Mutating an antibody Fv against a Luteimonas DUF2188 protein

A tyrosine on a helix, set among alanines and larger aliphatic side chains, was the most distinctive residue of this site, which also included lysines and a loop tryptophan. The target was a DUF2188 domain-containing protein from Luteimonas, possibly just one domain of it.

Target sequence: MERNLVVIEPAPTGWRVADDLAGSDTFATKAKAILAAYALASERQQRTGRAVAIKMPDGWGGTMVVGAEA

Starting Fv: VH: QVQLQESGPGLVKPSETLSVTCTVSGGSISSGNFIVGWIRQPPGKGLEWIGSISNSGRASYNPSLKSRVTISVDTSKNQFSLKLSSVTAADTAVYYCARLAAIEYAGMIMPHAYYFEHWGQGTLVTVSS VL: DIQMTQSPSTLSASVGDSVTITCRASQSLDIFLAWYQQKPGKAPKLLIYKASTLQSGVPSRFSGSGSGTEFTLTISSLQPDDFATYYCQQLLELPLTFGQGTKLEIK

Co-folded model of the target and the binder:
Amino acid sequence: MERNLVVIEPAPTGWRVADDLAGSDTFATKAKAILAAYALASERQQRTGRAVAIKMPDGWGGTMVVGAEA
Amino acid sequence: QVQLQESGPGLVKPSETLSVTCTVSGGSISSGNFIVGWIRQPPGKGLEWIGSISNSGRASYNPSLKSRVTISVDTSKNQFSLKLSSVTAADTAVYYCARLAAIEYAGMIMPHAYYFEHWGQGTLVTVSS
Amino acid sequence: DIQMTQSPSTLSASVGDSVTITCRASQSLDIFLAWYQQKPGKAPKLLIYKASTLQSGVPSRFSGSGSGTEFTLTISSLQPDDFATYYCQQLLELPLTFGQGTKLEIK
Repeated sequence: MERNLVVIEPAPTGWRVADDLAGSDTFATKAKAILAAYALASERQQRTGRAVAIKMPDGWGGTMVVGAEA
Repeated sequence: QVQLQESGPGLVKPSETLSVTCTVSGGSISSGNFIVGWIRQPPGKGLEWIGSISNSGRASYNPSLKSRVTISVDTSKNQFSLKLSSVTAADTAVYYCARLAAIEYAGMIMPHAYYFEHWGQGTLVTVSS
Repeated sequence: DIQMTQSPSTLSASVGDSVTITCRASQSLDIFLAWYQQKPGKAPKLLIYKASTLQSGVPSRFSGSGSGTEFTLTISSLQPDDFATYYCQQLLELPLTFGQGTKLEIK
């Protein structure tokens, strides 16, 4: 299953947003990381026409994938 | 037009399990994405999100309740269910189910950024000896 | 978690007035905020999502504005039907959280 993937994950000083084209950035809060990931995913989808998914912790010890659940 | 209707026990004794069913009418919950959120409201107080579940069975829970709550779906009955164990008087509330909608942001659907588009009427559950 | 704080807690006004209710978030939401109206004994009803987008069927005298951490709901030319409790809700991250409510009462 080929999909562009943006990953939100914990980091030592906050939350990291990583992808294979733009590298990674770290944000002080989870909320800021979520906003950055959605902006990045949206820009990439508009530019490339390919679906983008965001992988992130669900806050309960697991992970979830958003943006492609249809 | 989809409608949601809660059905609950009315009265539950402390330490028992509270169960509420959300029945969907006017459409199939198997059609496309269907996500239900459970919200409760103690009498005269504000709203608390309990958890949400998709028609695929994927659930998320409020951490304040996660150890006591189970949310499930039965697509053959067009129903969602909520169970809350080990109840106390603090669990007395109106229990709502609501259909969640995701928003579009910058051309992208955000399926875990939800608002509660359509609400059931709610069912009061009282926890009393 | 993102805390939502509404002000005022209670607001008295007359039919025909315009009122503004404020919701503040503990972290930036961008536009990820919704407003609900609730009358006694009834379920909440969605008014606005994405901070300023009016839900279908909601009268245009309701408007929302704001982004980031501060949001307002404005009701112009109040009608008798508008006296209710209003809640904001952040929709950016789990757990989903609501403001404590603002009760709009008839003067």

All structures and binding effects here were computed, and would need confirming by experiment. Numbering runs sequentially along each chain, and binder residues are marked VH or VL. Each trial added a mutation to the template, meaning the best design so far.

The first trial was VH Y61I in CDR-H2. The starting Fv could not be placed reliably on the target, so the tyrosine had no known partners. For the binder carrying this mutation, predicted association was on par with the template. Placement remained uncertain, and the tyrosine stayed.

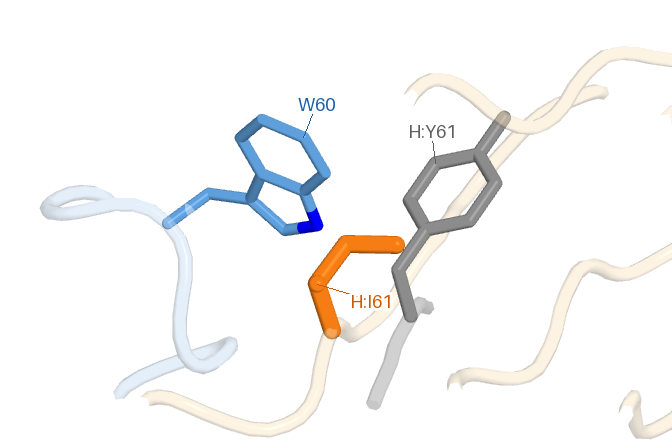
VH Y61I near target W60, with the old side chain gray, the new one orange and target residues blue. Each close-up shows one of several predicted models, with close polar atoms joined by dashes; the text follows the consensus of the predictions, so the two can differ.

Next came VH M108R in CDR-H3, where the methionine likewise had no assignable contacts. Given this mutation, the binder was expected to bind far better, and it became the template. A defined pose emerged, with the arginine lying against target Y38 and A41 and hydrogen bonding to target Q45 and the backbone of target V52. Its long stem probably covered the helix surface while its tip supplied hydrogen bond donors that methionine lacks.

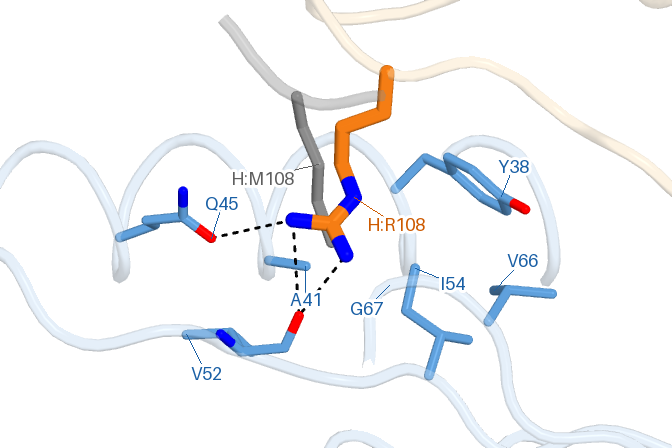
VH M108R with target Y38, A41, Q45, V52, I54, V66 and G67.

VL L92S changed a CDR-L3 leucine that rested on target A31. The predicted result was a large loss of binding, so the leucine stayed. The Fv no longer had a dependable placement. An alanine offers little surface, and a small polar serine presumably could not reach and cover it as leucine did.

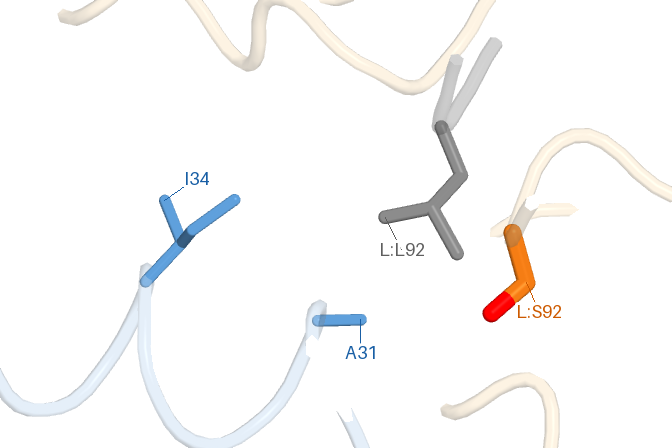
VL L92S with target A31 and I34.

VH A106T altered a CDR-H3 residue whose backbone hydrogen bonded to target S42. For this variant, computed association was strongly disfavored relative to the template, and it was dropped. Threonine leaned on target S42 without that bond, and the pose shifted. VH R58 gained a salt bridge to target D58 and contact with target W60, and VH R108 reached target A68. However, VH P63 left target W60, VL S28 left target T29, and VL I31 left target L35. The branched side chain may have been too bulky so close to the helix.

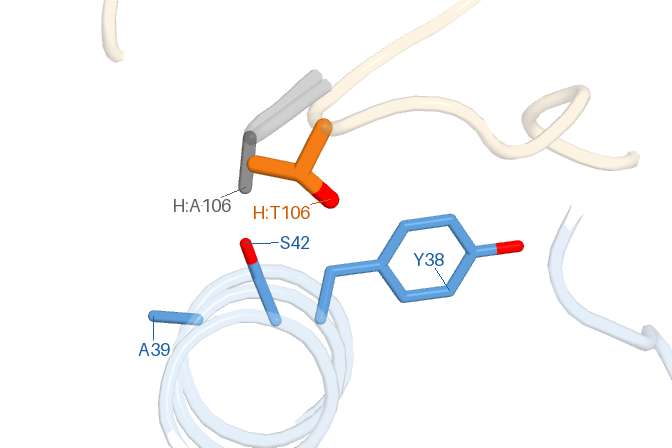
VH A106T with target Y38, A39 and S42.

VH M110Y replaced a CDR-H3 methionine lying against target Y38. With it, the binder was predicted to bind worse, so the template stood. The new tyrosine touched target L35 as well as Y38, while VH R108 gained target A39 and VH P111 gained target Y38. In exchange, VH Y105 lost target Y38, VH R108 lost target A41, and the hydrogen bond from VH A106 to target S42 disappeared. Fitting a rigid ring here seemed to disturb the rest of the loop.

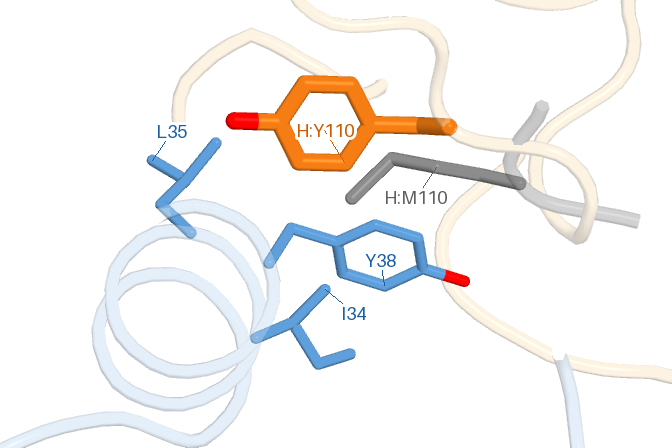
VH M110Y with target I34, L35 and Y38.

VH Y105F removed the hydroxyl from a CDR-H3 tyrosine that contacted target L35 and Y38. The modelled result was an improvement in binding, and this design became the template. Phenylalanine kept only the contact with target L35, so the contacts alone did not explain the gain. Possibly a plain ring suited this greasy patch better than one with a polar group to accommodate.

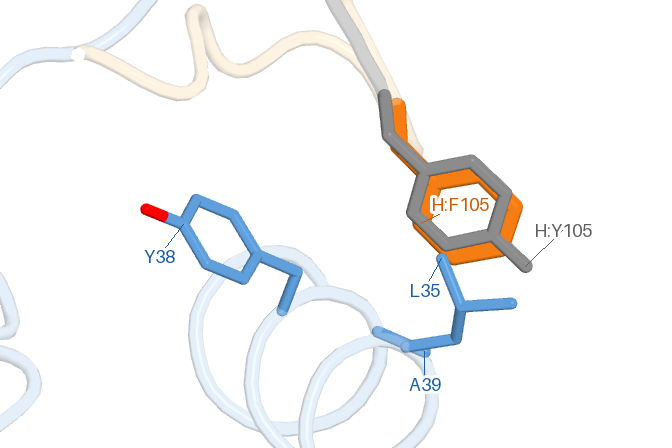
VH Y105F with target L35, Y38 and A39.

VL L92V returned to the leucine on target A31. With valine there, predicted association was far less favorable than for the template, and the mutation was discarded. As with serine, the pose became uncertain. Hydrophobicity alone was apparently insufficient, and leucine's length and shape probably mattered.

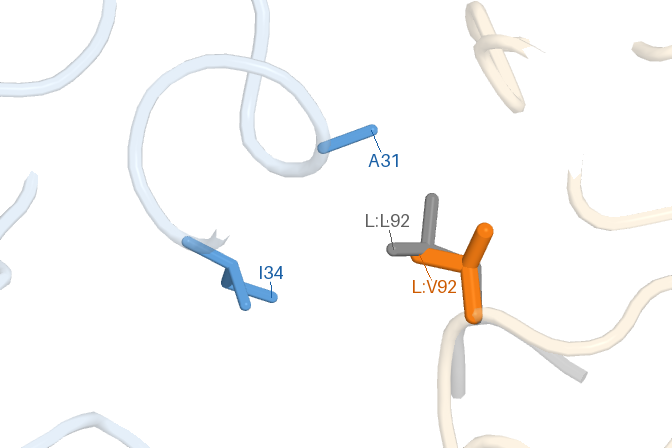
VL L92V with target A31 and I34.

VH Y114L changed a CDR-H3 tyrosine with no consistent target contact. The binder was expected to bind about as well as before, and the template was kept. Leucine found no lasting partner either, as would be expected of a position outside the interface.

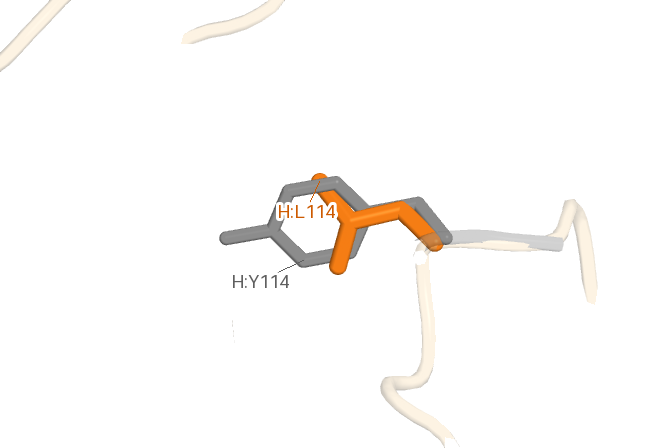
VH Y114L, with no target residue close enough to be drawn.

VH I109P replaced a CDR-H3 isoleucine that only grazed target Y38. The prediction was essentially no change in binding, so isoleucine stayed. Proline brushed target Y38 and V66, suggesting that the loop tolerated its constraint and that neither side chain contributed much.

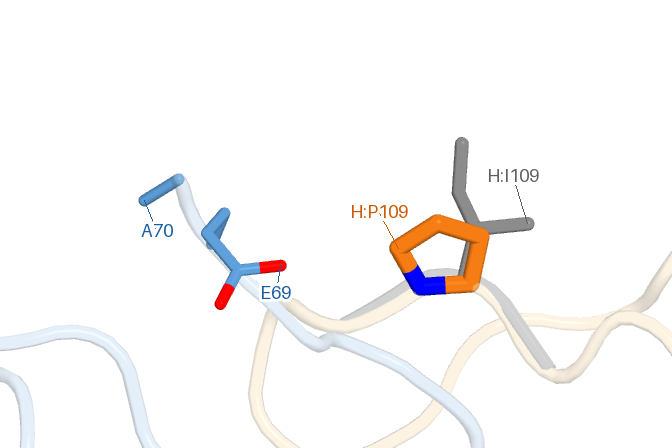
VH I109P with target E69 and A70.

VH F105M swapped the ring resting on target L35 for a flexible chain. For this binder, computed association was heavily disfavored, and phenylalanine was retained. Methionine still touched target L35, while VH R108 lost a contact it had with target S42 in the template. That modest change hardly explained so large a drop, though the ring may have helped hold the loop in shape.

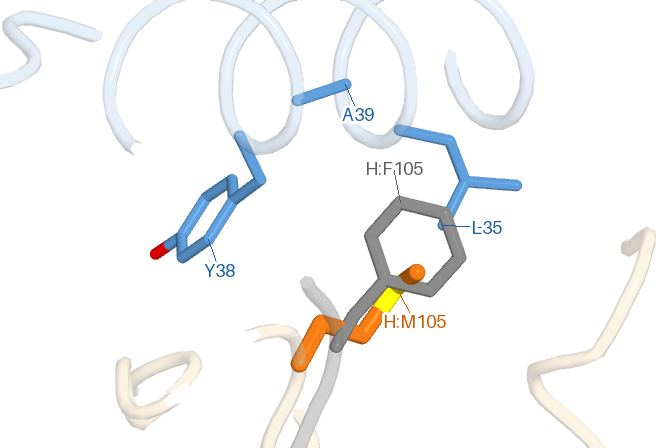
VH F105M with target L35, Y38 and A39.

VH R108E reversed the charge of the arginine that lay along target Y38, A41 and S42 and hydrogen bonded to target Q45 and the V52 backbone. The mutant was predicted to bind worse and was not kept. Glutamate retained only the contact with target Y38. It is shorter and cannot donate hydrogen bonds when charged, which likely explained the lost polar contacts.

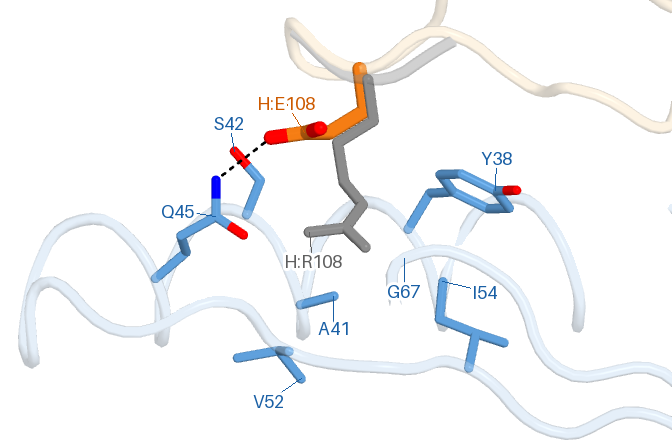
VH R108E with target Y38, A41, S42, Q45, V52, I54 and G67.

VL I31V trimmed a CDR-L1 isoleucine that sat against target L35. The modelled result was a loss of binding, so isoleucine remained. Valine touched the same partner but, being a carbon smaller, perhaps covered it less completely.

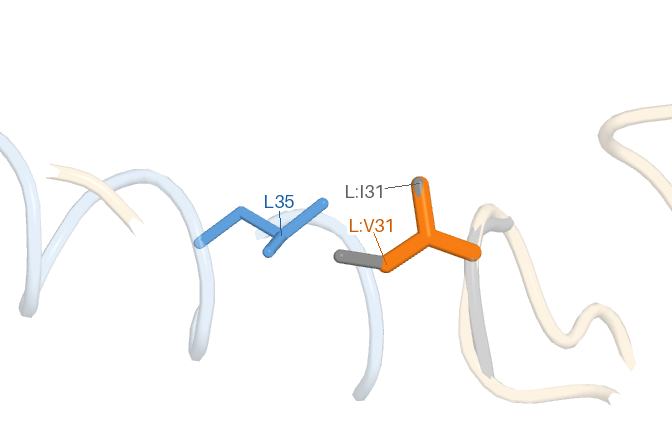
VL I31V with target L35.

VH P111K changed a CDR-H3 proline in contact with target V66. For the lysine variant, predicted association roughly matched the template, which was left unchanged. Lysine only skimmed target Y38 and V66, so the proline's contact was apparently dispensable.

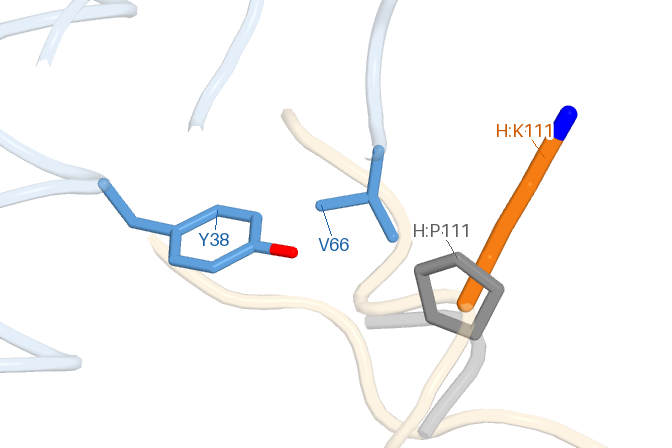
VH P111K with target Y38 and V66.

VL F32L replaced a CDR-L1 ring that spanned target A31 and L35. Given leucine, the binder was expected to bind far worse, and the ring stayed. Leucine made only glancing contact with target L35, and VL I31 lost that residue too, although VH M110 gained it. The broad ring probably both filled this part of the interface and supported its neighbor.

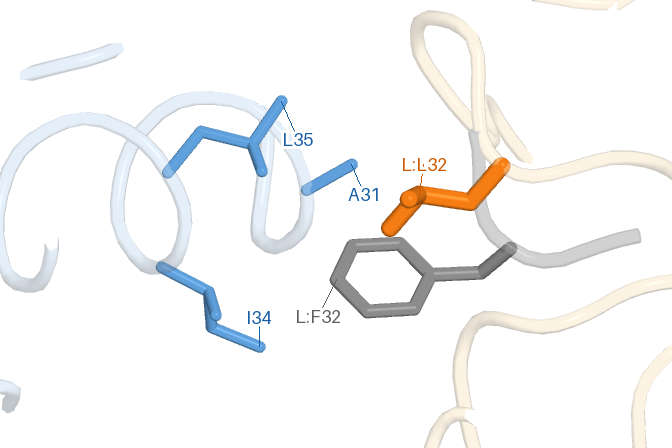
VL F32L with target A31, I34 and L35.

VH F105T put a small polar residue in place of the phenylalanine on target L35. The predicted result was a loss of binding, and the template stood. Threonine touched both target L35 and Y38, as tyrosine had, so reaching more partners was no advantage in itself. The position seemed to prefer a nonpolar ring, though the contacts did not show why threonine cost less than methionine.

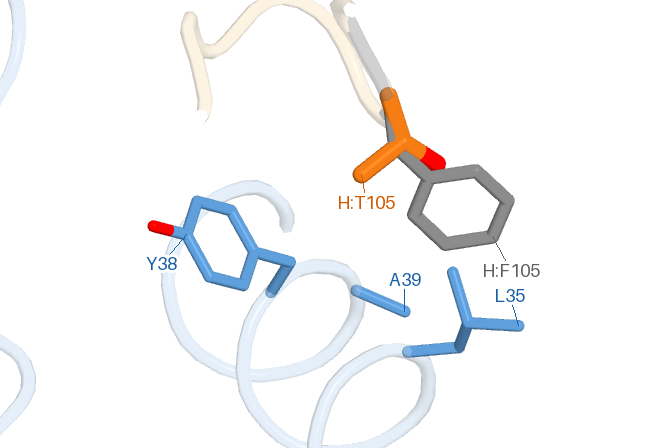
VH F105T with target L35, Y38 and A39.

The best design overall carried VH M108R and VH Y105F. It was predicted to bind far better than the starting Fv, with moderate confidence in the modelled interface.

Final Fv: VH: QVQLQESGPGLVKPSETLSVTCTVSGGSISSGNFIVGWIRQPPGKGLEWIGSISNSGRASYNPSLKSRVTISVDTSKNQFSLKLSSVTAADTAVYYCARLAAIEFAGRIMPHAYYFEHWGQGTLVTVSS VL: DIQMTQSPSTLSASVGDSVTITCRASQSLDIFLAWYQQKPGKAPKLLIYKASTLQSGVPSRFSGSGSGTEFTLTISSLQPDDFATYYCQQLLELPLTFGQGTKLEIK

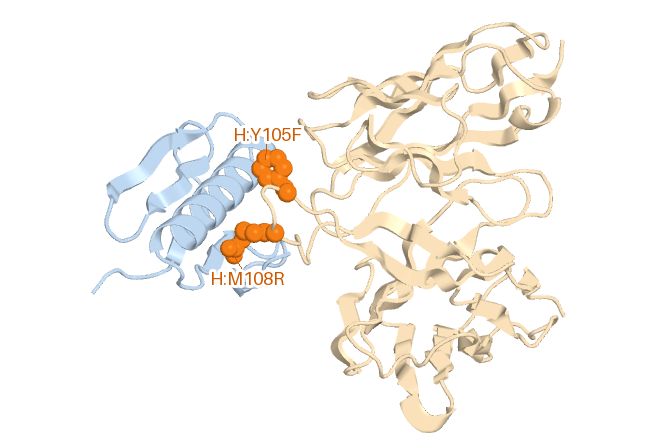
The whole final complex, with the target pale blue, the binder pale orange and the side chains that differ from the start as orange spheres.

Several contacts in the final model were never tested by mutation. VH H112 hydrogen bonded to target Y38 and nestled against it and target M56 and M64. VL D30 and E93 formed salt bridges with target K32 and K30, respectively, and VH P63 and VL L94 contacted target W60.

For this target, the predictions favored close nonpolar coverage of the helix, anchored by hydrogen bonds. That meant arginine at VH 108, reaching past target Y38 to Q45 and the V52 backbone, and phenylalanine at VH 105 and isoleucine at VL 31 against target L35. It also meant phenylalanine at VL 32 across target A31 and L35, and leucine at VL 92 on target A31. Small alanine was preferred at VH 106 beside target S42, and flexible methionine at VH 110 against target Y38. VH 109, 111 and 114 tolerated the substitutions tried. The predictions argued against shrinking the VL hydrophobic residues, giving up the ring at VH 105, adding bulk at VH 106 or 110, or putting an acid at VH 108.